The target was an HNH nuclease domain-containing protein from an unclassified Paracoccus, possibly just one domain of it.

Target sequence: MKLEHYARRLAQKTGTPVLEDIILGKKSLKDLPETCMPWTGRKTAAEPRIRVKKLRDYNGRPYMQRSLDRPYGIITVEGRRLSVHRYVFMLLIKPNYAFTLWNQCGNTLCCNPSHWTIHGEIETPEDLPEGFYYDPDEPWTQREVNDLLDQALAKYIFYSWQELIENPLLEDCPHDMLMEGLTEFRRRELLP

Starting nanobody binder, numbered sequentially rather than by an antibody scheme: EVQLLESGGGLVQPGGSLRLSCAASGRTSSIVAMAWFRQAPGKERELVSEIISNGIILYADSVKGRFTISRDNSKNTLYLQMNSLKPEDTAVYYCNAYSYRRGKFYDYWGQGTLVTVSS

The predicted pose of the binder on its target:
């Protein structure tokens, strides 16, 4: 593979020089920044669009589904068009597996893998190479919930329980574990 | 949670060799990188070598050409082959696992294994 070419292109088009060094083994994965790494190259659309689809319910009645169709970056790798954020994710996090990524930072042009989460099926056929794999159905741990809570409390001010559980960072967290985590943070006075 | 258990440390003469092992258990499927760090007395913990899940390997300049990191995925075990050891390599060596879950990275550490290089 021409990995040096793609690593340089990724670093240049994200304005993130350290990304090249990480991909080429010159810097640790721990040097990955926590900030957005927005792609400045080719993309699927110039701006977000609301897409409206006509669908039918289980009784055959038509209804309208509205969704936000946000742009993402495109890179061509050895003749194949790929989403840039997916390509970076495959290079650094989870190679050669079918998966769906959901954006967590609100900027779908961001290529930072920590700003995307695996959602959907993970294939584990017998012919997959040995290596790391991810199971999206693994139970939550209190540590994970507490880390998301810490991030959300650093970023947002919440005036009610309802506002907290509706926050995008916390929406999938079990409510009993969110409550336990809030009690722990209040006891420790870790809130800013 | 991920648990890490190091072994293979000991006393060795300058120019000698040693092989460290680190067995990972628990939620190992979330591990995206493993590494060896070391901490000499009175110094900060420093990265020695790292291997990422896709096979990318990093070495600190001070150990390049002398140390070899490897991983046996079937055993969830990380190795560090240390050759041409110098007194400067004396430290507690720590195994590290860098885990990824739901958009966040988590560090896990072993308790360390002592390597002493001395005449």
């Amino acid at each position: 593979m021409k990995l040096e070419h793609y690593a340089r292109r990724l670093a240049q088009k994200t304005g993130t020089p350290v990304l090249e060094d990480i991909i080429l083994g010159k810097k640790s994965l721990k040097d990955l920044p926590e900030t957005c790494m927005p792609w400045t190259g080719r993309k699927t659309a110039a701006e977000p669009r609301i897409r409206v689809k006509k669908l039918r319910d289980y009784n055959g009645r038509p209804y309208m589904q509205r969704s936000l169709d946000r742009p993402y970056g495109i890179i061509t790798v050895e003749g194949r068009r790929l989403s840039v954020h997916r390509y970076v994710f495959m290079l650094l996090i989870k190679p050669n597996y079918a998966f769906t990524l959901w954006n967590q930072c609100g900027n779908t042009l961001c290529c930072n893998p920590s700003h995307w989460t695996i959602h959907g099926e993970i294939e584990t056929p017998e012919d997959l190479p040995e290596g790391f794999y991810y199971d999206p159905d693994e139970p939550w741990t209190q540590r994970e919930v507490n880390d998301l809570l810490d991030q959300a409390l650093a970023k947002y001010i919440f005036y009610s329980w309802q506002e907290l559980i509706e926050n995008p960072l916390l929406e999938d967290c079990p409510h009993d574990m969110l409550m336990e985590g809030l009690t722990e943070f209040r006891r420790r006075e870790l809130l800013p | 949670e991920v648990q890490l258990l190091e072994s293979g440390g000991g006393l060795v003469q300058p120019g000698g060799s040693l092989r460290l092992s680190c067995a990972a258990s628990g939620r190992t499927s979330s591990i995206v990188a493993m590494a060896w760090f070391r901490q000499a007395p009175g110094k900060e913990r420093e990265l020695v070598s790292e291997i990422i899940s896709n096979g990318i390997i990093l070495y600190a300049d001070s150990v390049k050409g002398r140390f070899t990191i490897s991983r046996d995925n079937s055993k969830n075990t990380l190795y560090l082959q240390m050759n041409s050891l110098k007194p400067e390599d004396t430290a507690v060596y720590y195994c590290n696992a860098y885990s990824y879950r739901r958009g966040k990275f988590y560090d896990y550490w072993g308790q360390g294994t002592l390597v002493t290089v001395s005449s």

Every structure and effect on binding described here came from computation, not experiment.

The edit p.Asn54Ser changed a binder CDR2 residue that hydrogen-bonded to the backbone of target Leu91. With it, the binder was predicted to bind better, and this mutant became the baseline. Serine kept the bond and also packed against Leu91, while binder Ile52 gained contact with target Leu92. The smaller side chain probably let the loop settle closer.

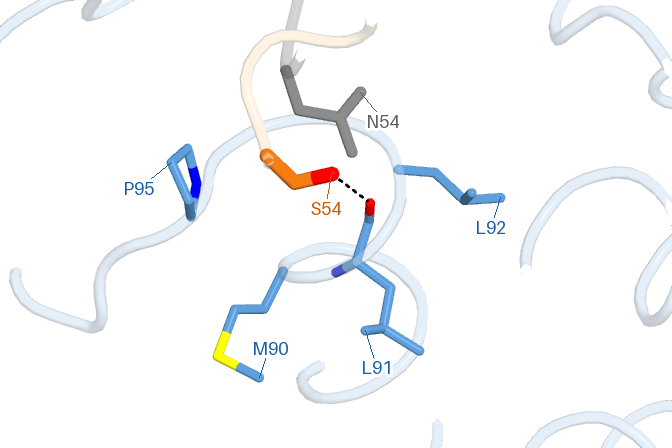
The edit p.Asn54Ser near target Leu91 and Leu92, with the old side chain gray, the new one orange and target residues blue. Only one of the repeated predictions is pictured each time, with dashes for its possible hydrogen bonds; the text counts only contacts that most of the models share.

In p.Ser54Ile + p.Arg102Phe + p.Asp107Glu, the binder's serine had bonded to target Leu91, its CDR3 arginine had grazed target Thr117, Asp135 and Pro136, and its aspartate had formed a salt bridge with target Lys30. When these edits entered the baseline, predicted binding weakened. The pose shifted, Glu107 kept the bridge and Phe102 found little to touch. Ile54 packed on target Leu91 and Pro95 but lost the hydrogen bond, one possible cost.

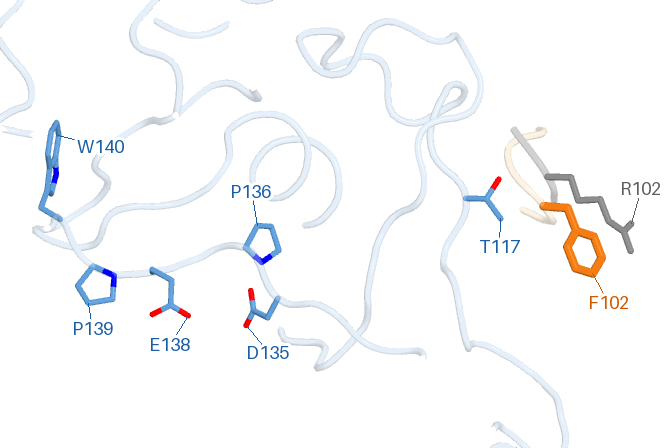
The edit p.Arg102Phe near target Thr117, Asp135 and Pro136.

The mutant p.Ser30Val + p.Tyr98Glu + p.Phe105Leu replaced a CDR1 serine without steady contacts, a tyrosine lying against target Leu29 and Lys30, and a phenylalanine against target Ile93 and Ser114. These edits rendered the modelled binder less sticky. In a shifted pose, Glu98 gained a salt bridge to target Lys30, but the two former aromatic positions no longer reached Leu29 and Ile93. The added charge pair perhaps could not repay the lost hydrophobic packing.

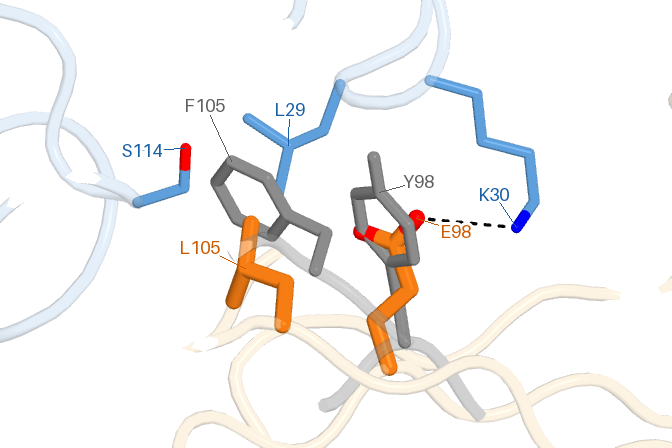
The edits p.Tyr98Glu + p.Phe105Leu near target Leu29, Lys30 and Ser114, with the old binder laid onto the new pose.

Three CDR3 residues changed in p.Asn96Lys + p.Tyr100Leu + p.Phe105Ile. Asn96 had hydrogen-bonded to target Lys30, and Phe105 had touched target Ile93 and Ser114. Tyr100 had packed on target Phe89 and Ile93 and bonded to the backbones of Pro113 and Trp116. The predicted interaction was essentially unaffected, and the baseline stayed. The pose moved, placing Lys96 near the like-charged target Lys30 and Leu100 on target Ser114. New contacts from Ile105 to target Leu29 and from binder Ser54 to target Leu92 may have offset the losses.

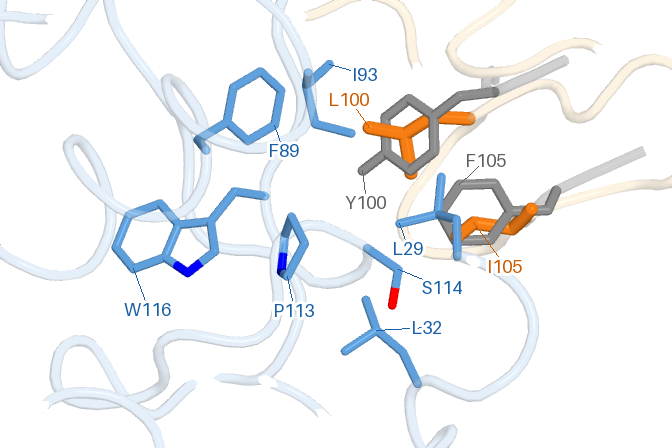
The edits p.Tyr100Leu + p.Phe105Ile near target Leu29, Ile93 and Ser114.

The edit p.Ile52Arg replaced a CDR2 side chain resting on target Leu29 and Leu92. In this mutant, the binder's predicted hold was weaker. Arginine bonded to the backbones of target Ile22 and Lys27, and salt bridges appeared elsewhere, but the shifted binder lost its contacts with target Leu91 and Ile23. A long, charged residue seemed ill suited to the leucine patch.

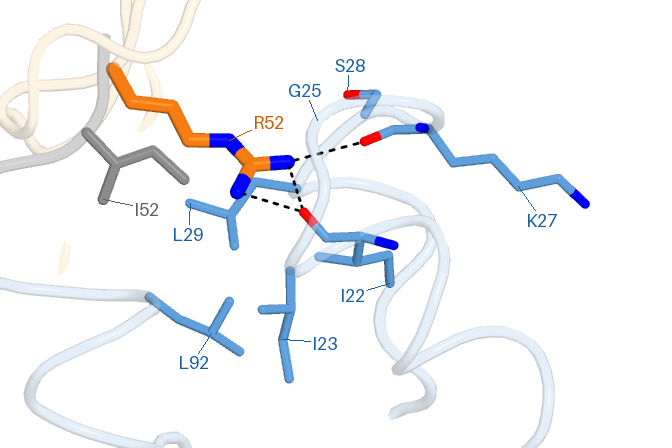
The edit p.Ile52Arg near target Ile22, Lys27, Leu29 and Leu92.

The edit p.Glu50Asp shortened a CDR2 residue that hydrogen-bonded to target Ser28 and the backbone of Leu29. With this change, the binder was predicted to bind far worse. No reliable pose emerged. Since the charge was conserved, the likely problem was reach.

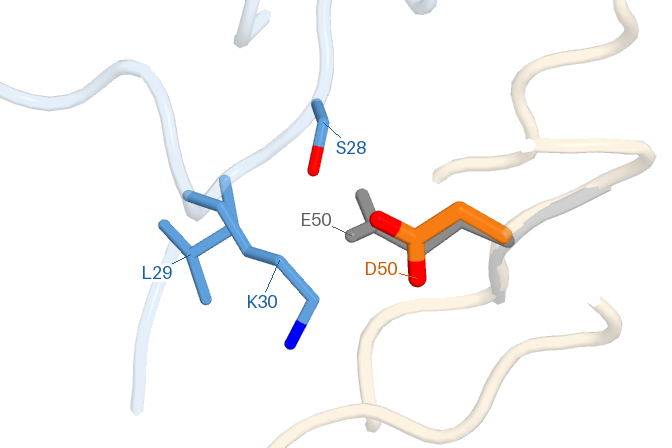
The edit p.Glu50Asp near target Ser28 and Leu29, with the mutant laid onto the earlier pose.

The mutant p.Ile52Lys + p.Phe105Met + p.Asp107Ser altered the binder's contacts with target Leu29 and Leu92, Ile93 and Ser114, and Lys30, respectively. When these edits were introduced, predicted binding fell sharply. The binder could not be placed with confidence. Putting charge against the leucines and removing a salt bridge were both plausible causes.

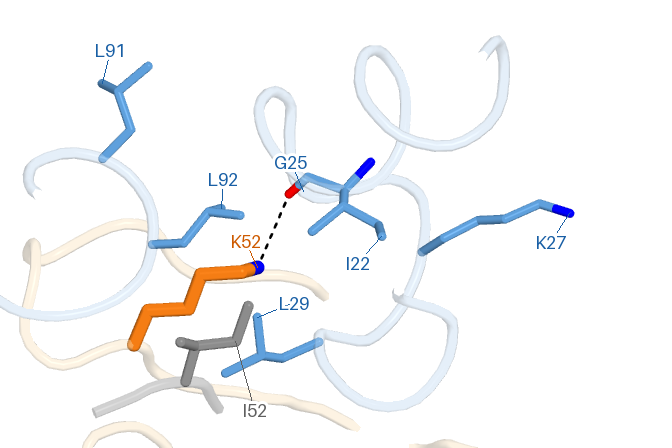
The edit p.Ile52Lys near target Leu29 and Leu92.

In p.Arg101Tyr + p.Tyr106Trp + p.Asp107Glu, only the aspartate had held a steady contact in the baseline, its bridge to target Lys30. The edits made the modelled binder less sticky. The bridge survived, Tyr101 merely brushed acidic target residues and Trp106 found no partner. Binder Ser54 stopped packing on target Leu91, but the contacts offered no clear explanation.

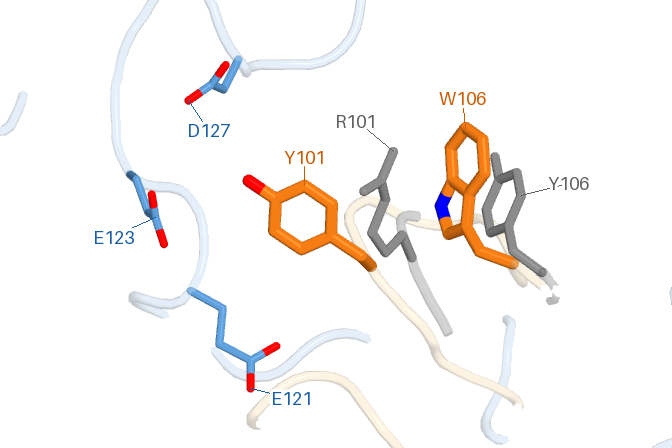
The edits p.Arg101Tyr + p.Tyr106Trp and target Glu121, Glu123 and Asp127, with the old binder laid onto the new pose.

The edit p.Gly103Ala added a methyl group where CDR3 skimmed target Ser114 and Thr117. The computed interaction was about the same, and the edit was not kept. Alanine remained peripheral, which probably explained the tolerance. Binder Arg27 gained contacts with target Glu138 and Pro139 to no evident benefit.

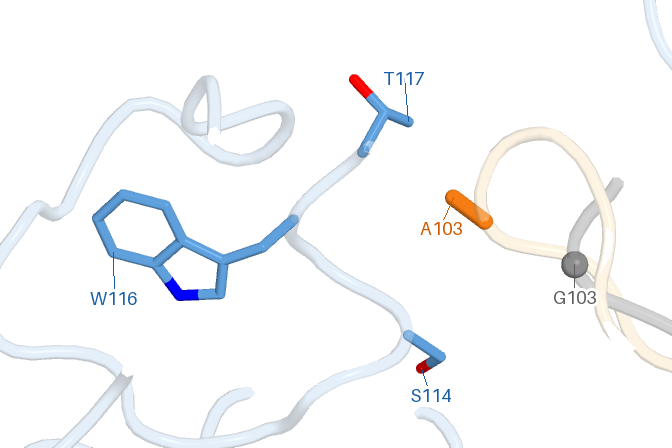
The edit p.Gly103Ala near target Ser114, Trp116 and Thr117.

The edit p.Ile56Val trimmed a CDR2 residue packed against target Ile23. The binder's predicted hold was weaker. Valine only grazed target Ile22 through Gly25, suggesting that the missing carbon supplied useful packing in this baseline.

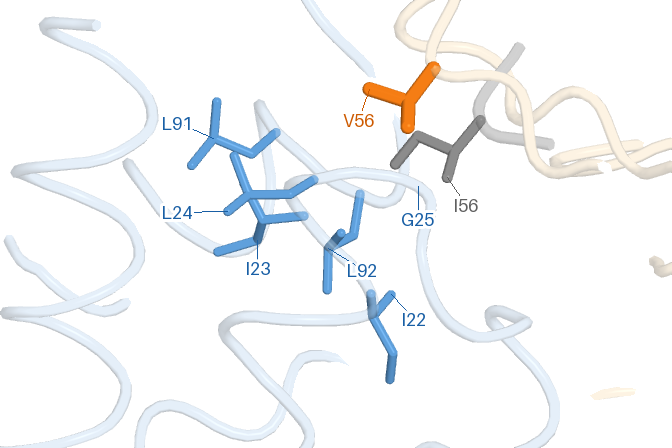
The edit p.Ile56Val near target Ile22, Ile23, Leu24 and Gly25.

The mutant p.Arg27Val + p.Ser30His + p.Ile56Tyr changed two CDR1 residues lacking steady contacts and the isoleucine on target Ile23. With these edits, the binder was expected to bind much worse. There was no dependable pose. Crowding by tyrosine was conceivable, though that edit was not isolated.

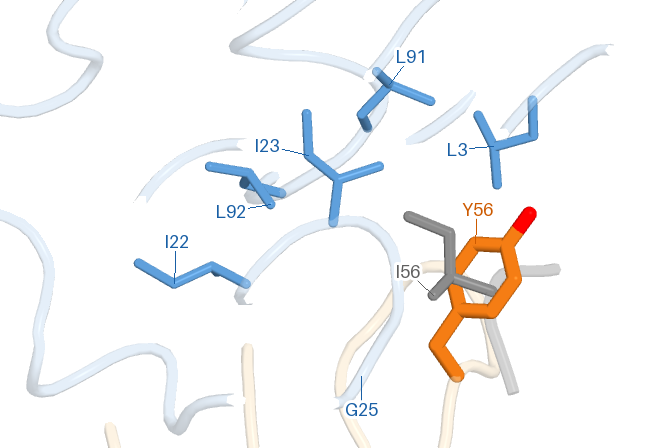
The edit p.Ile56Tyr near target Ile22, Ile23 and Leu91.

The edit p.Tyr100Glu removed the ring that lay on target Phe89 and Ile93 and bonded to the backbones of Pro113 and Trp116. When it was introduced, predicted binding was greatly weakened. Glutamate made only glancing contact with target Trp116, and its charge was probably a poor match for this largely nonpolar site.

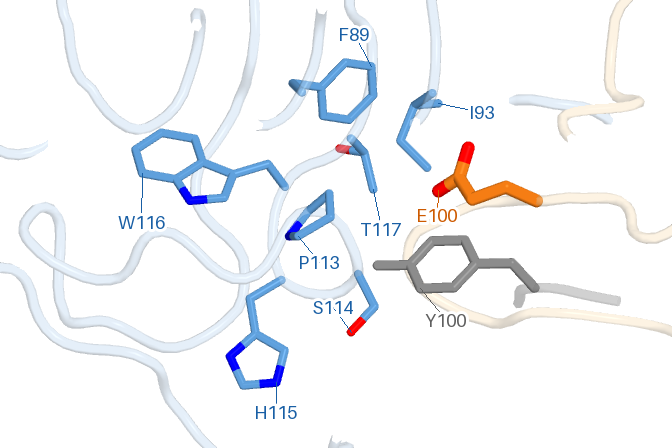
The edit p.Tyr100Glu near target Phe89, Ile93, Pro113 and Trp116.

The edit p.Leu58Asn changed a CDR2 residue lying along the target loop from Gly25 to Ser28. It rendered the modelled binder far less sticky. No convincing pose remained. Asparagine is close to leucine in size, so nonpolar packing against the loop was likely what mattered.

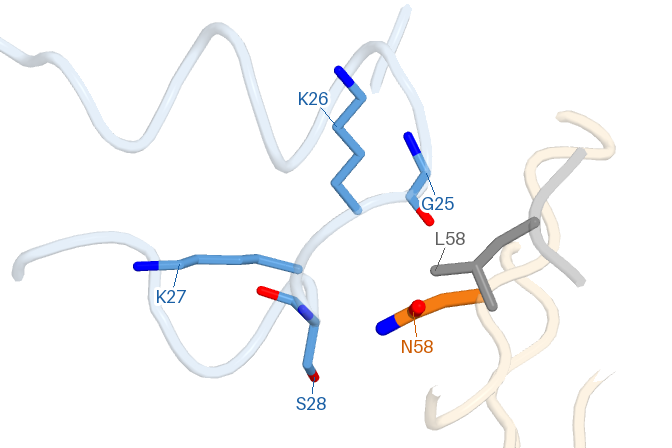
The edit p.Leu58Asn near target Gly25, Lys26, Lys27 and Ser28.

In p.Ile52Tyr + p.Tyr100Asp + p.Arg102Lys, the isoleucine had rested on target Leu29 and Leu92, the tyrosine had covered target Phe89 and Ile93, and the arginine had been marginal. The predicted interaction suffered badly. Without a trustworthy pose the cause was uncertain, although aspartate at binder position 100 echoed the earlier glutamate.

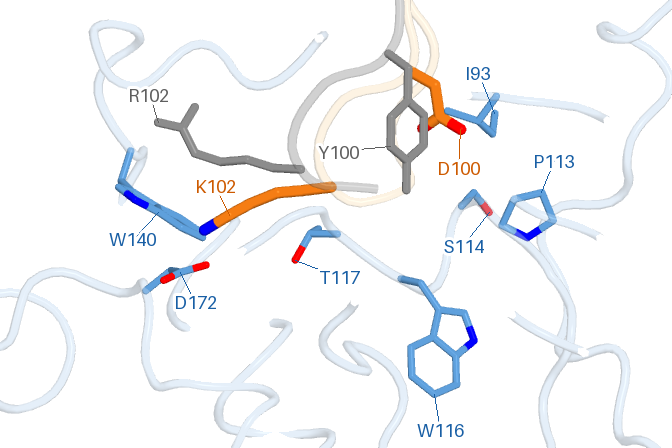
The edits p.Tyr100Asp + p.Arg102Lys near target Ile93, Pro113 and Thr117, with the mutant laid onto the earlier pose.

The mutant p.Ile56Val + p.Arg102Gly + p.Phe105Val shrank the residue on target Ile23, the arginine skirting target Thr117, and the ring on target Ile93 and Ser114. The binder's predicted hold was stronger, and this became the baseline. In a shifted pose, Val105 packed on target Glu34, while Val56 and Gly102 made only light contact. Binder Val32 reached target Leu29, and binder Ser54 gained hydrogen bonds to the backbone of target Leu92, although binder Tyr100 left target Phe89. Because p.Ile56Val alone had been unfavorable, the gain probably depended on one or both CDR3 edits, perhaps by letting the binder reseat.

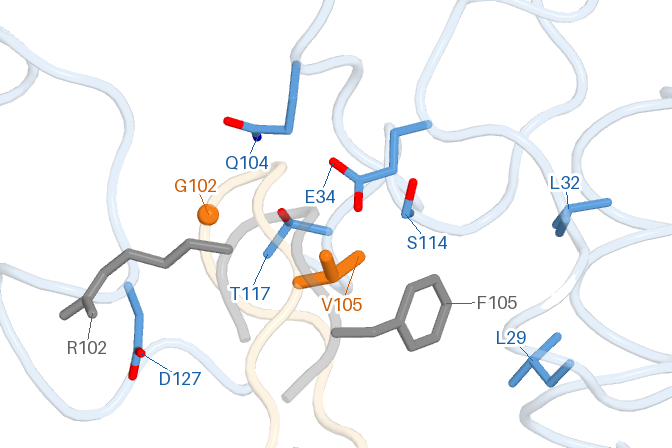
The edits p.Arg102Gly + p.Phe105Val near target Glu34, Gln104, Ser114 and Thr117.

The edit p.Tyr100Ser replaced a ring now packed on target Ile93, Pro113 and Ser114. With it, the binder was predicted to bind far worse than the new baseline. Serine scarcely reached target Ser114, so a hydroxyl apparently could not substitute for hydrophobic bulk.

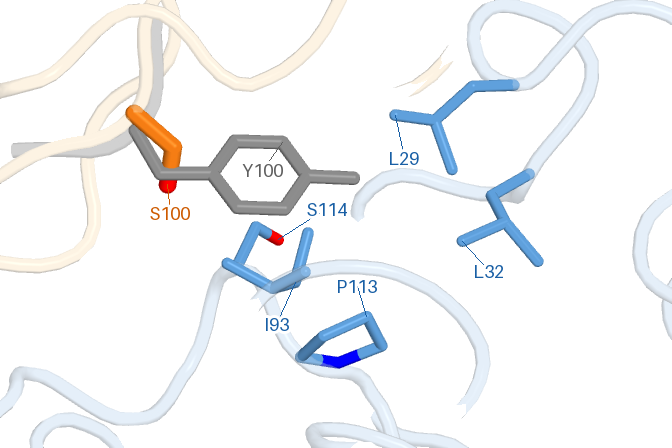
The edit p.Tyr100Ser near target Ile93, Pro113 and Ser114.

In p.Glu50Val + p.Tyr98Glu + p.Gly102Ser, the glutamate had bonded to target Ser28 and Leu29, the tyrosine had packed on target Leu29 and Lys30, and the glycine had brushed target Gln104, Thr117 and Asp127. When these edits were introduced, predicted binding dropped steeply. No credible pose was found. Valine could not supply the hydrogen bonds of binder Glu50, a likely contributor.

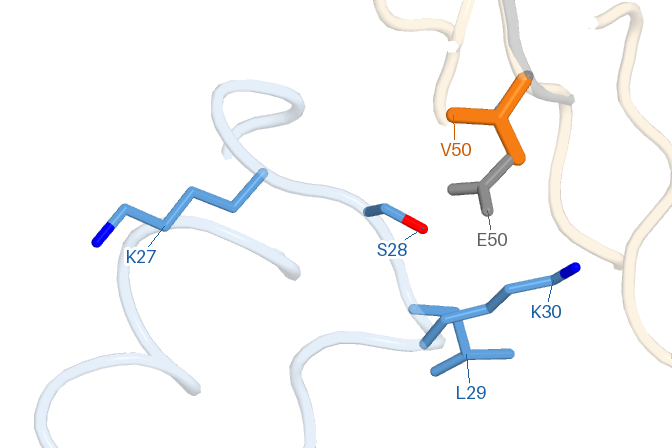
The edit p.Glu50Val near target Ser28 and Leu29, with the mutant laid onto the earlier pose.

The mutant p.Ser53Gly + p.Tyr100Asn + p.Gly103Asn changed a serine bonded to the backbone of target Ile93, the tyrosine on target Ile93, Pro113 and Ser114, and a peripheral glycine. These edits left the modelled binder much less sticky. Its placement was unresolved, but the result fitted the other polar replacements of binder Tyr100.

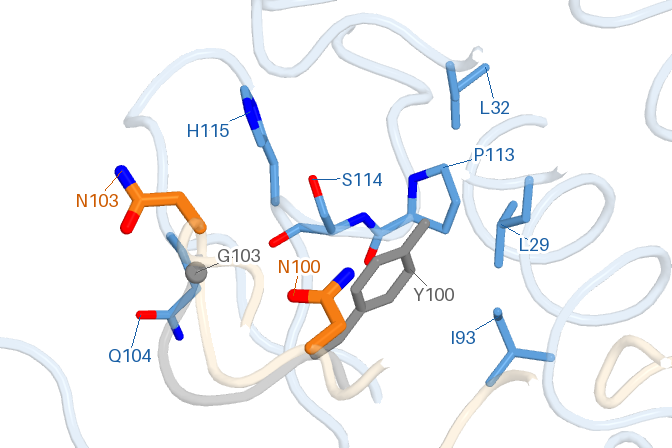
The edits p.Tyr100Asn + p.Gly103Asn near target Ile93, Gln104 and Ser114, with the mutant laid onto the earlier pose.

The best design carried p.Asn54Ser + p.Ile56Val + p.Arg102Gly + p.Phe105Val. It was predicted to bind far better than the start, with moderate confidence in its interface.

Final sequence: EVQLLESGGGLVQPGGSLRLSCAASGRTSSIVAMAWFRQAPGKERELVSEIISSGVILYADSVKGRFTISRDNSKNTLYLQMNSLKPEDTAVYYCNAYSYRGGKVYDYWGQGTLVTVSS

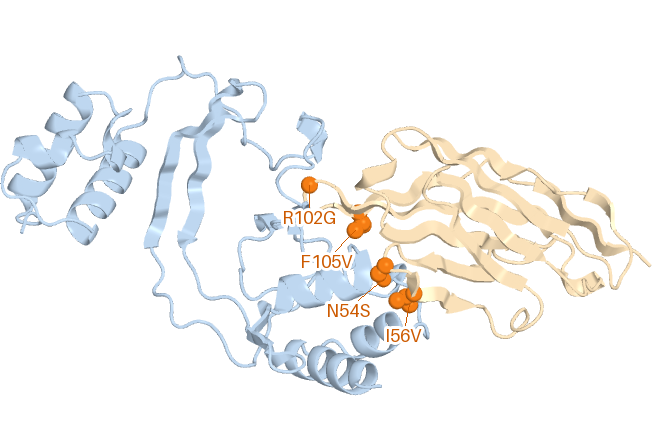
The whole final complex, with the target pale blue, the binder pale orange and side chains that differ from the start as orange spheres.

Overall, the predictions favored hydrophobic packing supported by hydrogen bonds to the target backbone. In CDR2, they favored the full reach of Glu50 toward target Ser28 and Leu29, nonpolar Ile52 on target Leu29 and Leu92, small polar Ser54 beside target Leu91 and Leu92, and Leu58 along the target loop around Lys27. In CDR3, Tyr100 covered target Ile93, Pro113 and Ser114, while Asn96, Tyr98 and Asp107 engaged target Lys30, though none of those three was tested alone. Smaller residues at binder positions 56, 102 and 105 were favored as a set. The changes to avoid were shortening Glu50, charging position 52, making position 58 polar, and putting a small polar or acidic residue at position 100.